Fitting a minibinder to a dioxygenase subunit

An oily patch ringed with charges asks two things of a binder: it has to cover the hydrocarbon without stranding the charged groups away from water or a partner. That was the problem on this target, a bacterial extradiol ring-cleavage dioxygenase LigAB LigA subunit domain-containing protein, whose mostly helical site set tyrosines, leucines and isoleucines among several arginines. The structures and outcomes described here are a model's predictions, plausible but never verified by measurement.

The target sequence: MPREIPAQEQSRKWFRSHLLGREVELQDLYELPQGELDLLMAETAEIRSDPENRARSHGRWCTAGYVLELARIIDTRRDN

The starting binder, 84 residues long: SFEEVEKVAREIYEKFKKYLPKDTRKVAEYVKEKIKKAKKEKALIYAEAFLAAYMFYHEENGNLSEEKEEELFESANELLKEIQ

This is the structural model for those sequences.
């Protein structure tokens, strides 16, 4: 249960995932099962593929970019 | 682990904080040199840390600019290609 965000966590980006039905923080990316990581990559890639999403919410557009790129690297490491 | 990525990202942030907003490629070149000397697993940690360092910087200094976002993600893709 969240009570108060630590100062450390305030420097992290997080992303509201509609496909997963929850907020996803950077730390979560390292713990997601592969199926959920795949869904997250697809969701964020779709957001990044449509420039209207940038106009709709610049913050969500940017966060989706970070999540996608980090998730791709994590996916690559798992396939190693 | 996230802890290792966060630790390296903090080191990058402190070392390059004056270059982070101005010269993404200078920071990327530093990370690329580390990647070239590292085994694959450690190299991936450096690539992850590069992105995390920018997230930390932008969290403290406001939203990402469109120009910096484009430079950042282009550099991230180049780093990933260096790893295979």
């Amino acid at each position: 249960m969240p009570r108060e965000i630590p100062a450390q966590e305030q420097s992290r980006k997080w992303f509201r995932s509609h496909l997963l039905g929850r907020e996803v923080e950077l730390q979560d990316l390292y713990e997601l099962p592969q199926g959920e990581l795949d869904l997250l990559m697809a969701e964020t890639a779709e957001i990044r593929s449509d420039p209207e999403n940038r106009a709709r919410s610049h913050g969500r557009w940017c966060t989706a970019g970070y999540v996608l790129e980090l998730a791709r690297i994590i996916d690559t490491r798992r396939d190693n | 682990s996230f802890e290792e990525v966060e630790k390296v990202a903090r080191e990058i942030y402190e070392k390059f904080k004056k270059y982070l907003p101005k010269d993404t490629r200078k920071v990327a070149e530093y990370v690329k040199e580390k990647i070239k000397k590292a085994k694959k697993e450690k190299a991936l940690i450096y690539a992850e840390a590069f992105l995390a360092a920018y997230m930390f910087y932008h969290e403290e200094n406001g939203n990402l600019s469109e120009e910096k976002e484009e430079e950042l993600f282009e550099s991230a893709n180049e780093l990933l290609k260096e790893i295979q």

The binder's first helix laid Phe2 and Val5 against target Tyr30. Its third helix crossed the middle of the site, with Leu44, Glu48, Leu51 and Met55 spanning target Ile73, Leu70 and Tyr66. Its fourth helix added Leu72 and Phe73 around target Tyr66 and paired two glutamates with target arginines. This was the first working design, meaning the best so far, on which each step was built and against which it was judged.

Step 1 made F2E and F73Y, and predicted affinity fell sharply. Binder Phe2 had rested on target Leu26, Gln27 and Tyr30, and binder Phe73 on target Gly65, Tyr66 and Glu69. The variant could not be placed reliably, so its contacts were unknown. Either a charge in place of one ring or a hydroxyl on the other could have spoiled the packing.

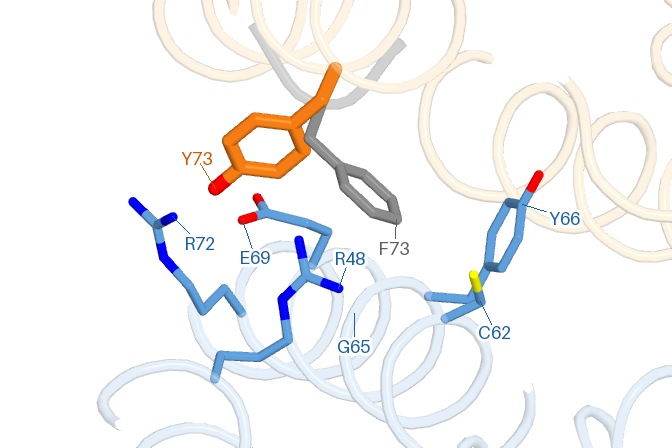
F73Y overlaid on the earlier pose, with the old side chain gray, the new one orange, and target residues including Gly65, Tyr66 and Glu69 blue. Only one of the repeated predictions is pictured each time, with dashes for its possible hydrogen bonds; the text counts only contacts that most of the models share.

The outcome of step 2, E6L with N77E and L80F, was a loss of predicted binding. Binder Glu6 had no lasting partner, Asn77 grazed target Glu69, and Leu80 lay on target Ile73. No dependable structure emerged, but the new glutamate may have repelled target Glu69, or the phenylalanine may have been too bulky for the leucine's place.

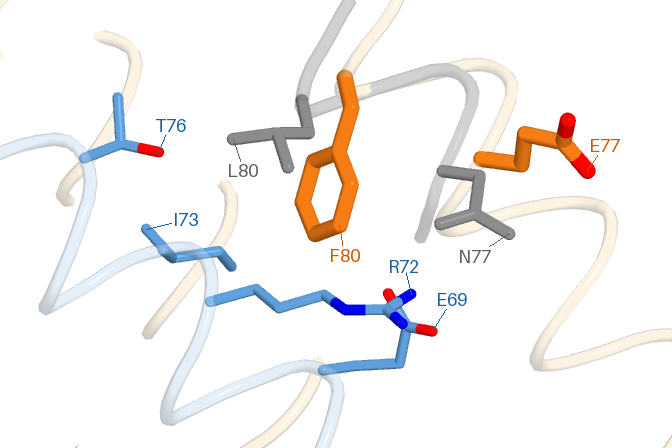
L80F and N77E beside target Glu69, Arg72, Ile73 and Thr76.

Against the working design, step 3's E69I and F73Q variant lost on computed affinity. Binder Glu69 had formed a salt bridge with target Arg48 and touched Cys62. Isoleucine cannot make that charge pair, and glutamine lacks the broad face that binder Phe73 offered target Tyr66. With the new arrangement uncertain, both remained possible causes.

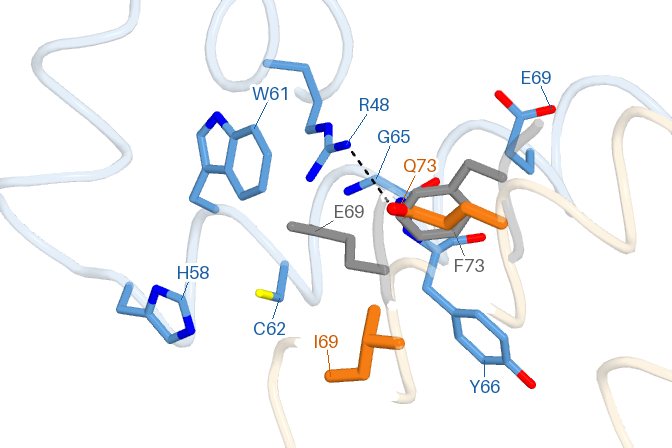
F73Q and E69I with target Arg48, Cys62, Gly65, Tyr66 and Glu69.

In step 4, the F2E, L51I and L64D variant was predicted to bind far worse. Binder Leu51 had packed against target Glu69 and Leu70, while Leu64, in a binder loop, only brushed target Tyr66. The model found no convincing fit. Turning two hydrophobic residues into acids was chemically more drastic than rebranching a leucine, though the three effects could not be separated.

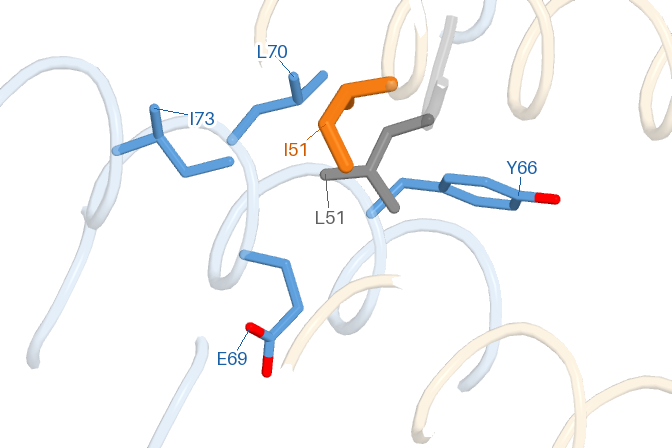
L51I overlaid on the earlier pose, near target Tyr66, Glu69, Leu70 and Ile73.

Step 5 introduced E48R and E66L, and modelled affinity dropped steeply. Binder Glu48 had hydrogen-bonded to target Tyr30, lain across Leu70 and Ile73, and paired with Arg77. Binder Glu66 had paired with target Arg54. The new contacts were unresolved, but removing two acids and adding a positive charge probably suited this arginine-rich surface poorly.

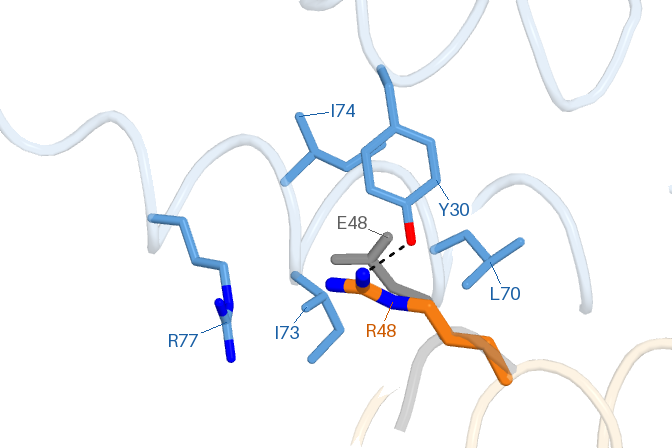
E48R among target Tyr30, Leu70, Ile73, Ile74 and Arg77.

For F2E with V5I in step 6, the result was weaker predicted binding. Both original binder residues had covered target Tyr30, and the variant had no trustworthy placement. Isoleucine adds just one carbon to valine, so the lost ring was the likelier culprit, in keeping with steps 1 and 4.

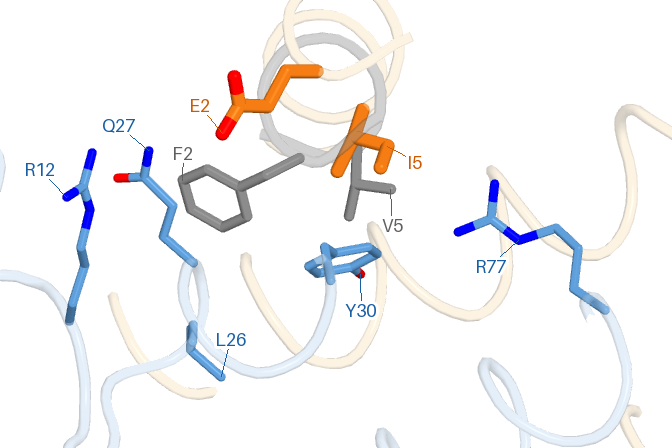
F2E and V5I overlaid on the earlier pose, by target Leu26, Gln27 and Tyr30.

Step 7's K40S, L44D and H58Y variant lost heavily to the working design on expected affinity. Binder Lys40 had hydrogen-bonded to target Asn80, Leu44 had leaned on target Ile73 and Arg77, and binder His58 had met target Tyr66. Serine may have been too short, aspartate too polar or tyrosine too large; no reliable complex was available to decide.

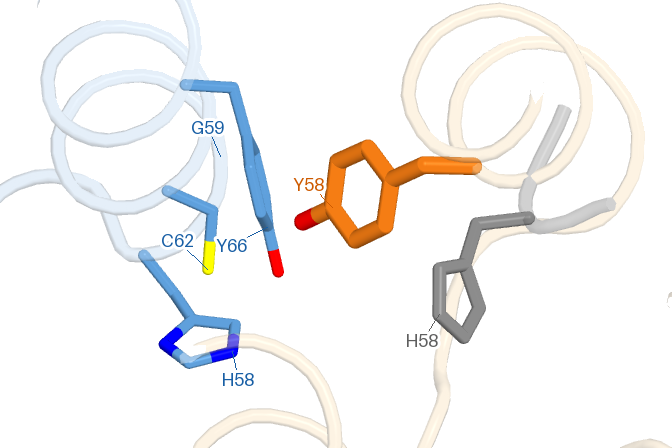
Binder edit H58Y with target His58, Gly59, Cys62 and Tyr66.

In step 8, the I45T, N77R and Q84Y variant was predicted to bind better. Binder Ile45 had hardly reached target Arg77, whereas Thr45 hydrogen-bonded to it. The binder's own new Arg77 turned a glancing contact with target Glu69 into a salt bridge, despite the like charge of target Arg72 nearby. At the binder's previously unengaged tip, Tyr84 settled on target Thr76.

Elsewhere, binder Glu41 paired with target Arg77, binder Arg10 came close to the similarly charged target Arg12, and binder Lys40 stopped packing against target Asn80. The new polar partnerships plausibly outweighed those costs, and all three edits entered the working design.

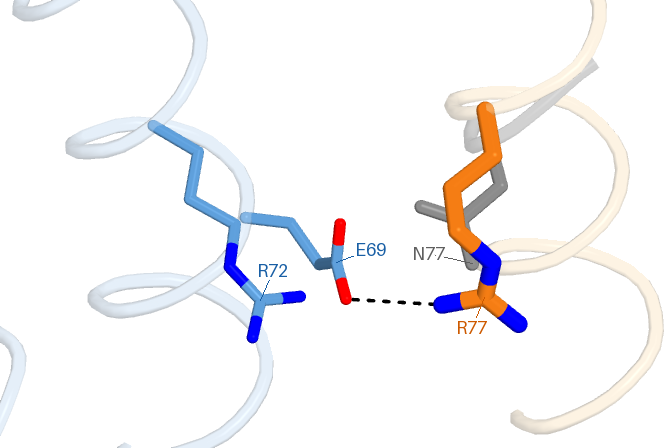
N77R beside target Glu69 and Arg72.

Step 9 made L51I, M55F and S75Y, and predicted affinity increased. Binder Ile51 kept the leucine's contacts with target Glu69 and Leu70 and added Tyr66 and Ile73. Binder Met55 had by then been touching target Trp14 and Tyr66, whereas Phe55 met Lys13, Leu26 and Tyr66. Binder Glu59 also gained packing against target Lys13, and binder Arg10 no longer sat close to target Arg12. Position 75 made no steady contact before or after.

Fuller coverage of the hydrophobic centre seemed the likely explanation, and all three edits were kept. Since L51I had also been part of step 4, that earlier loss now pointed more towards its companions.

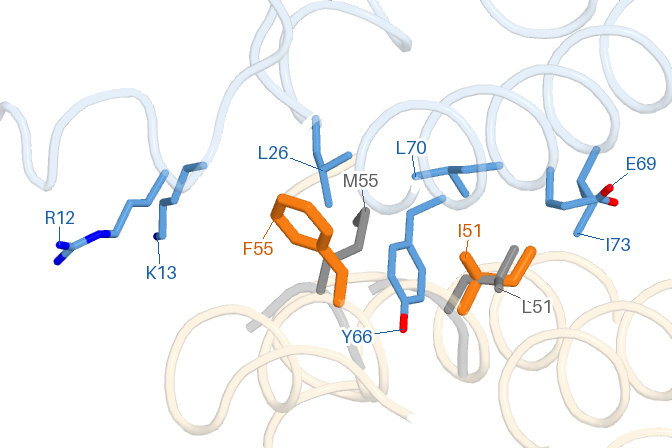
M55F and L51I with target Lys13, Leu26, Tyr66, Glu69, Leu70 and Ile73.

The outcome of step 10, N63G with Y84Q, was a gain in computed binding. Binder Asn63 had touched target His58 and Cys62, contacts that glycine gave up. Restoring binder Gln84 kept target Thr76 but dropped the tyrosine's contact with Asn80. The contacts did not explain the gain, although glycine may have eased the loop's backbone. Both edits were carried forward.

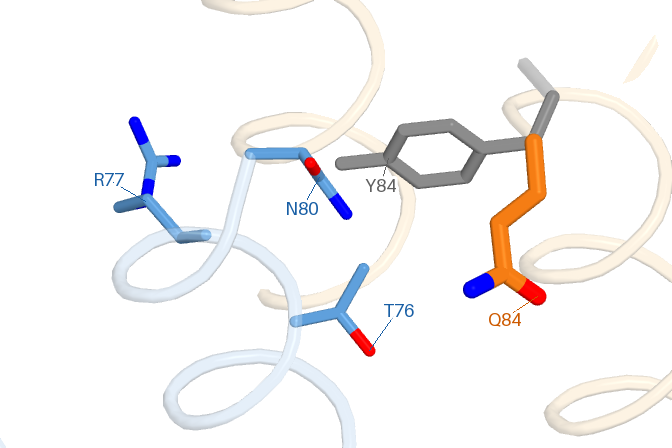
Y84Q near target Thr76, Arg77 and Asn80.

Against this working design, step 11's E48R and F55W variant lost by a wide margin on predicted affinity. Binder Arg48 lay along target Leu70, Ile73 and Ile74 and hydrogen-bonded to the backbone of Ile73, but the glutamate's bonds to Tyr30 and Arg77 were gone. Binder Leu44 and Thr45 lost target Arg77 too.

Binder Trp55 kept target Leu26 and Tyr66, left Lys13, and reached Leu29, Val67, Leu70 and the backbone of Arg12. A wider footprint was evidently not enough. Charge reversal beside target Arg77 was the natural suspect, as in step 5, though the larger ring might also have crowded the centre.

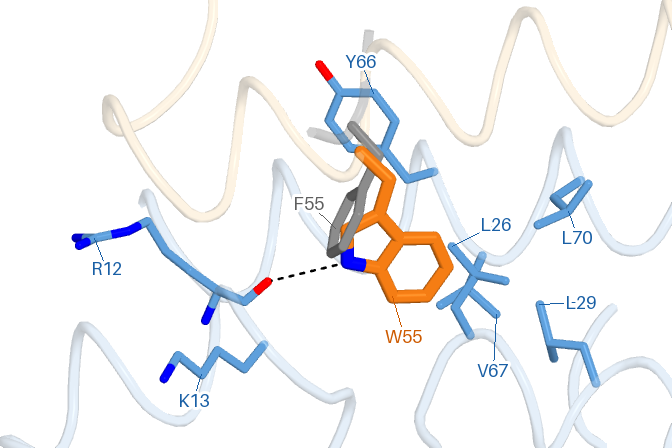
F55W among target Arg12, Leu26, Leu29, Tyr66, Val67 and Leu70.

In step 12, the F2Y, E41D and A47Y variant was expected to bind much worse. Binder Tyr2 kept the phenylalanine's partners. Asp41 turned a faint contact with target Arg77 into a salt bridge and a backbone hydrogen bond. Tyr47 hydrogen-bonded to target Glu69 and pressed on Ile73, which alanine had only skimmed.

However, the whole binder shifted. It gained packing on target Leu26 and, through Leu44, on target Ile73, but binder Ile51 lost target Glu69 and Ile73, and binder His58 lost target Tyr66. The extra bulk at position 47 may have levered the central helix out of its seat.

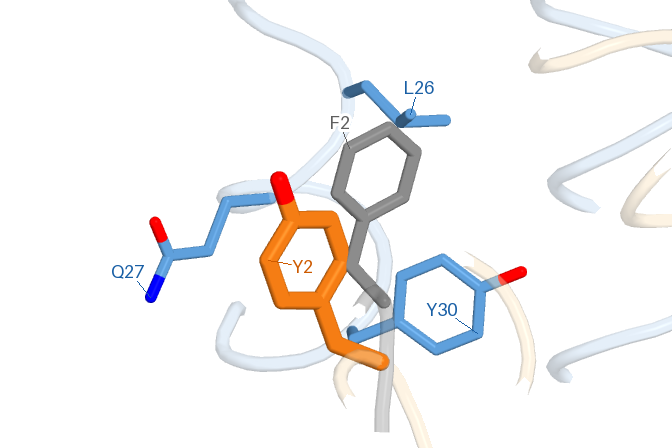
F2Y beside target Leu26, Gln27 and Tyr30.

Step 13 brought E66Q and L72D, and modelled affinity decreased greatly. Binder Gln66 touched target His58 instead of forming the glutamate's salt bridge with Arg54. Binder Asp72 found no stable partner where leucine had covered target Tyr66. A peripheral charge pair and a central hydrophobic contact disappeared together, and either could have driven the decline.

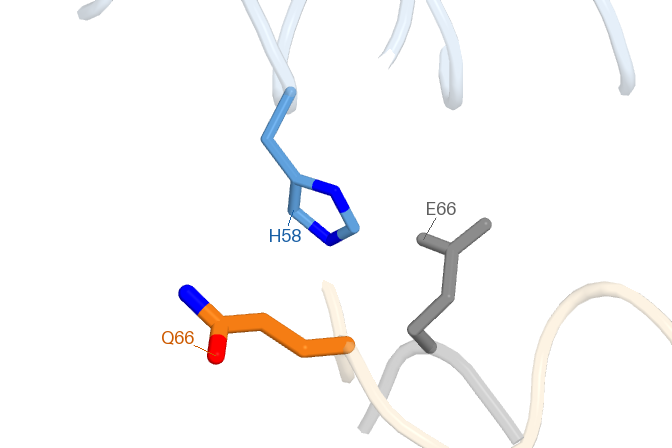
E66Q near target His58, with the earlier binder overlaid on the new pose.

For T45E, H58L and F73K in step 14, the result was a large loss of predicted binding. Binder Thr45 had bonded to target Arg77. Binder His58 had made a backbone hydrogen bond with target Ser11 and touched Cys62 and Tyr66, while binder Phe73 lay against target Arg48, Gly65, Tyr66 and Glu69. The variant's position was uncertain, but a flexible, charged lysine seemed a poor substitute for that ring.

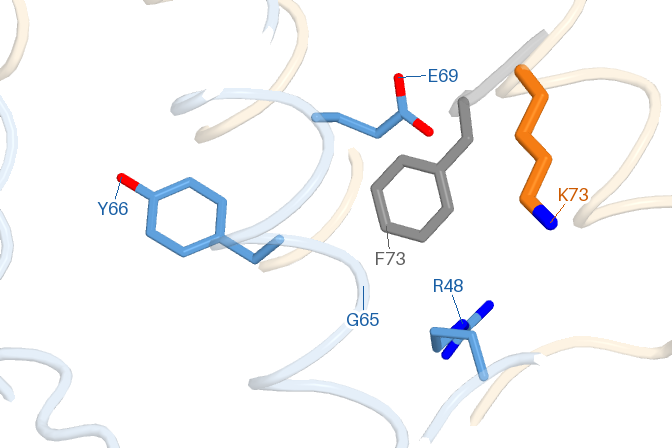
F73K with target Arg48, Gly65, Tyr66 and Glu69.

Step 15's F2E, E59K and F73K variant fell far behind the working design on computed affinity. It removed the rings covering target Tyr30 and Tyr66, and put a positive charge where binder Glu59 had rested on target Lys13. No credible complex resulted, so lost packing and added repulsion were inferences from the old contacts alone.

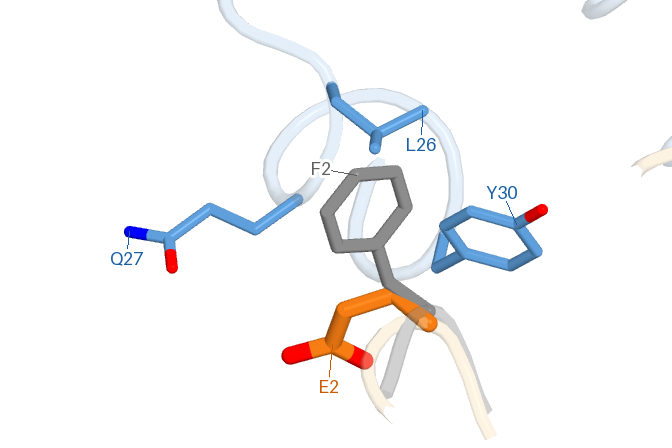
F2E beside target Leu26, Gln27 and Tyr30.

In step 16, the E48M and I51R variant was predicted to bind far worse. Methionine could not reproduce binder Glu48's polar bonds to target Tyr30 and Arg77. Arginine brought a long, charged chain to where binder Ile51 had nestled among target Tyr66, Glu69, Leu70 and Ile73. The model settled on no clear arrangement, but that mostly oily spot probably suited a charge badly, even with an acid nearby.

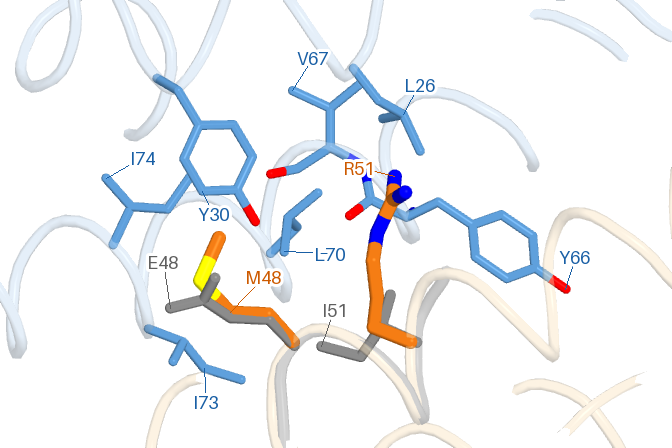
E48M and I51R overlaid on the earlier pose, with target Tyr30, Tyr66, Leu70 and Ile73.

The best design was therefore the one from step 10, predicted to bind far better than the start. It carried I45T, L51I, M55F, N63G, S75Y and N77R, with position 84 back to glutamine.

Its sequence: SFEEVEKVAREIYEKFKKYLPKDTRKVAEYVKEKIKKAKKEKALTYAEAFIAAYFFYHEENGGLSEEKEEELFEYARELLKEIQ

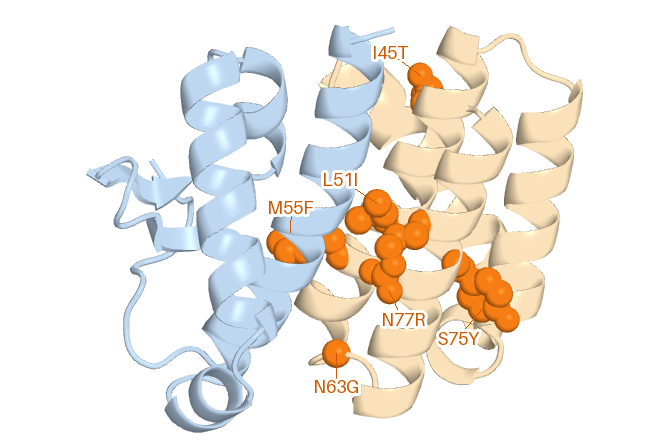
The whole final complex, with the target pale blue, the binder pale orange, and side chains that differ from the start as orange spheres.

The predictions favored a binder that covered the target's hydrophobic centre closely: Phe2 against target Leu26 and Tyr30, and Ile51, Phe55, Leu72 and Phe73 around target Tyr66. Around that core they favored complementary polar groups. Binder Glu48 linked target Tyr30 and Arg77, with Thr45 also bonding to that arginine. Binder Glu66 met target Arg54, binder Glu69 and Glu70 met target Arg48, and binder Arg77 met target Glu69.

Because the edits always came in groups, these preferences were patterns rather than isolated effects. They argued against charges at binder positions 2, 51, 72 and 73, against giving up the acids that faced target arginines, and more tentatively against bulk at position 47. What fared best was snug, uncharged packing in the middle, with matched charges and hydrogen bonds around it.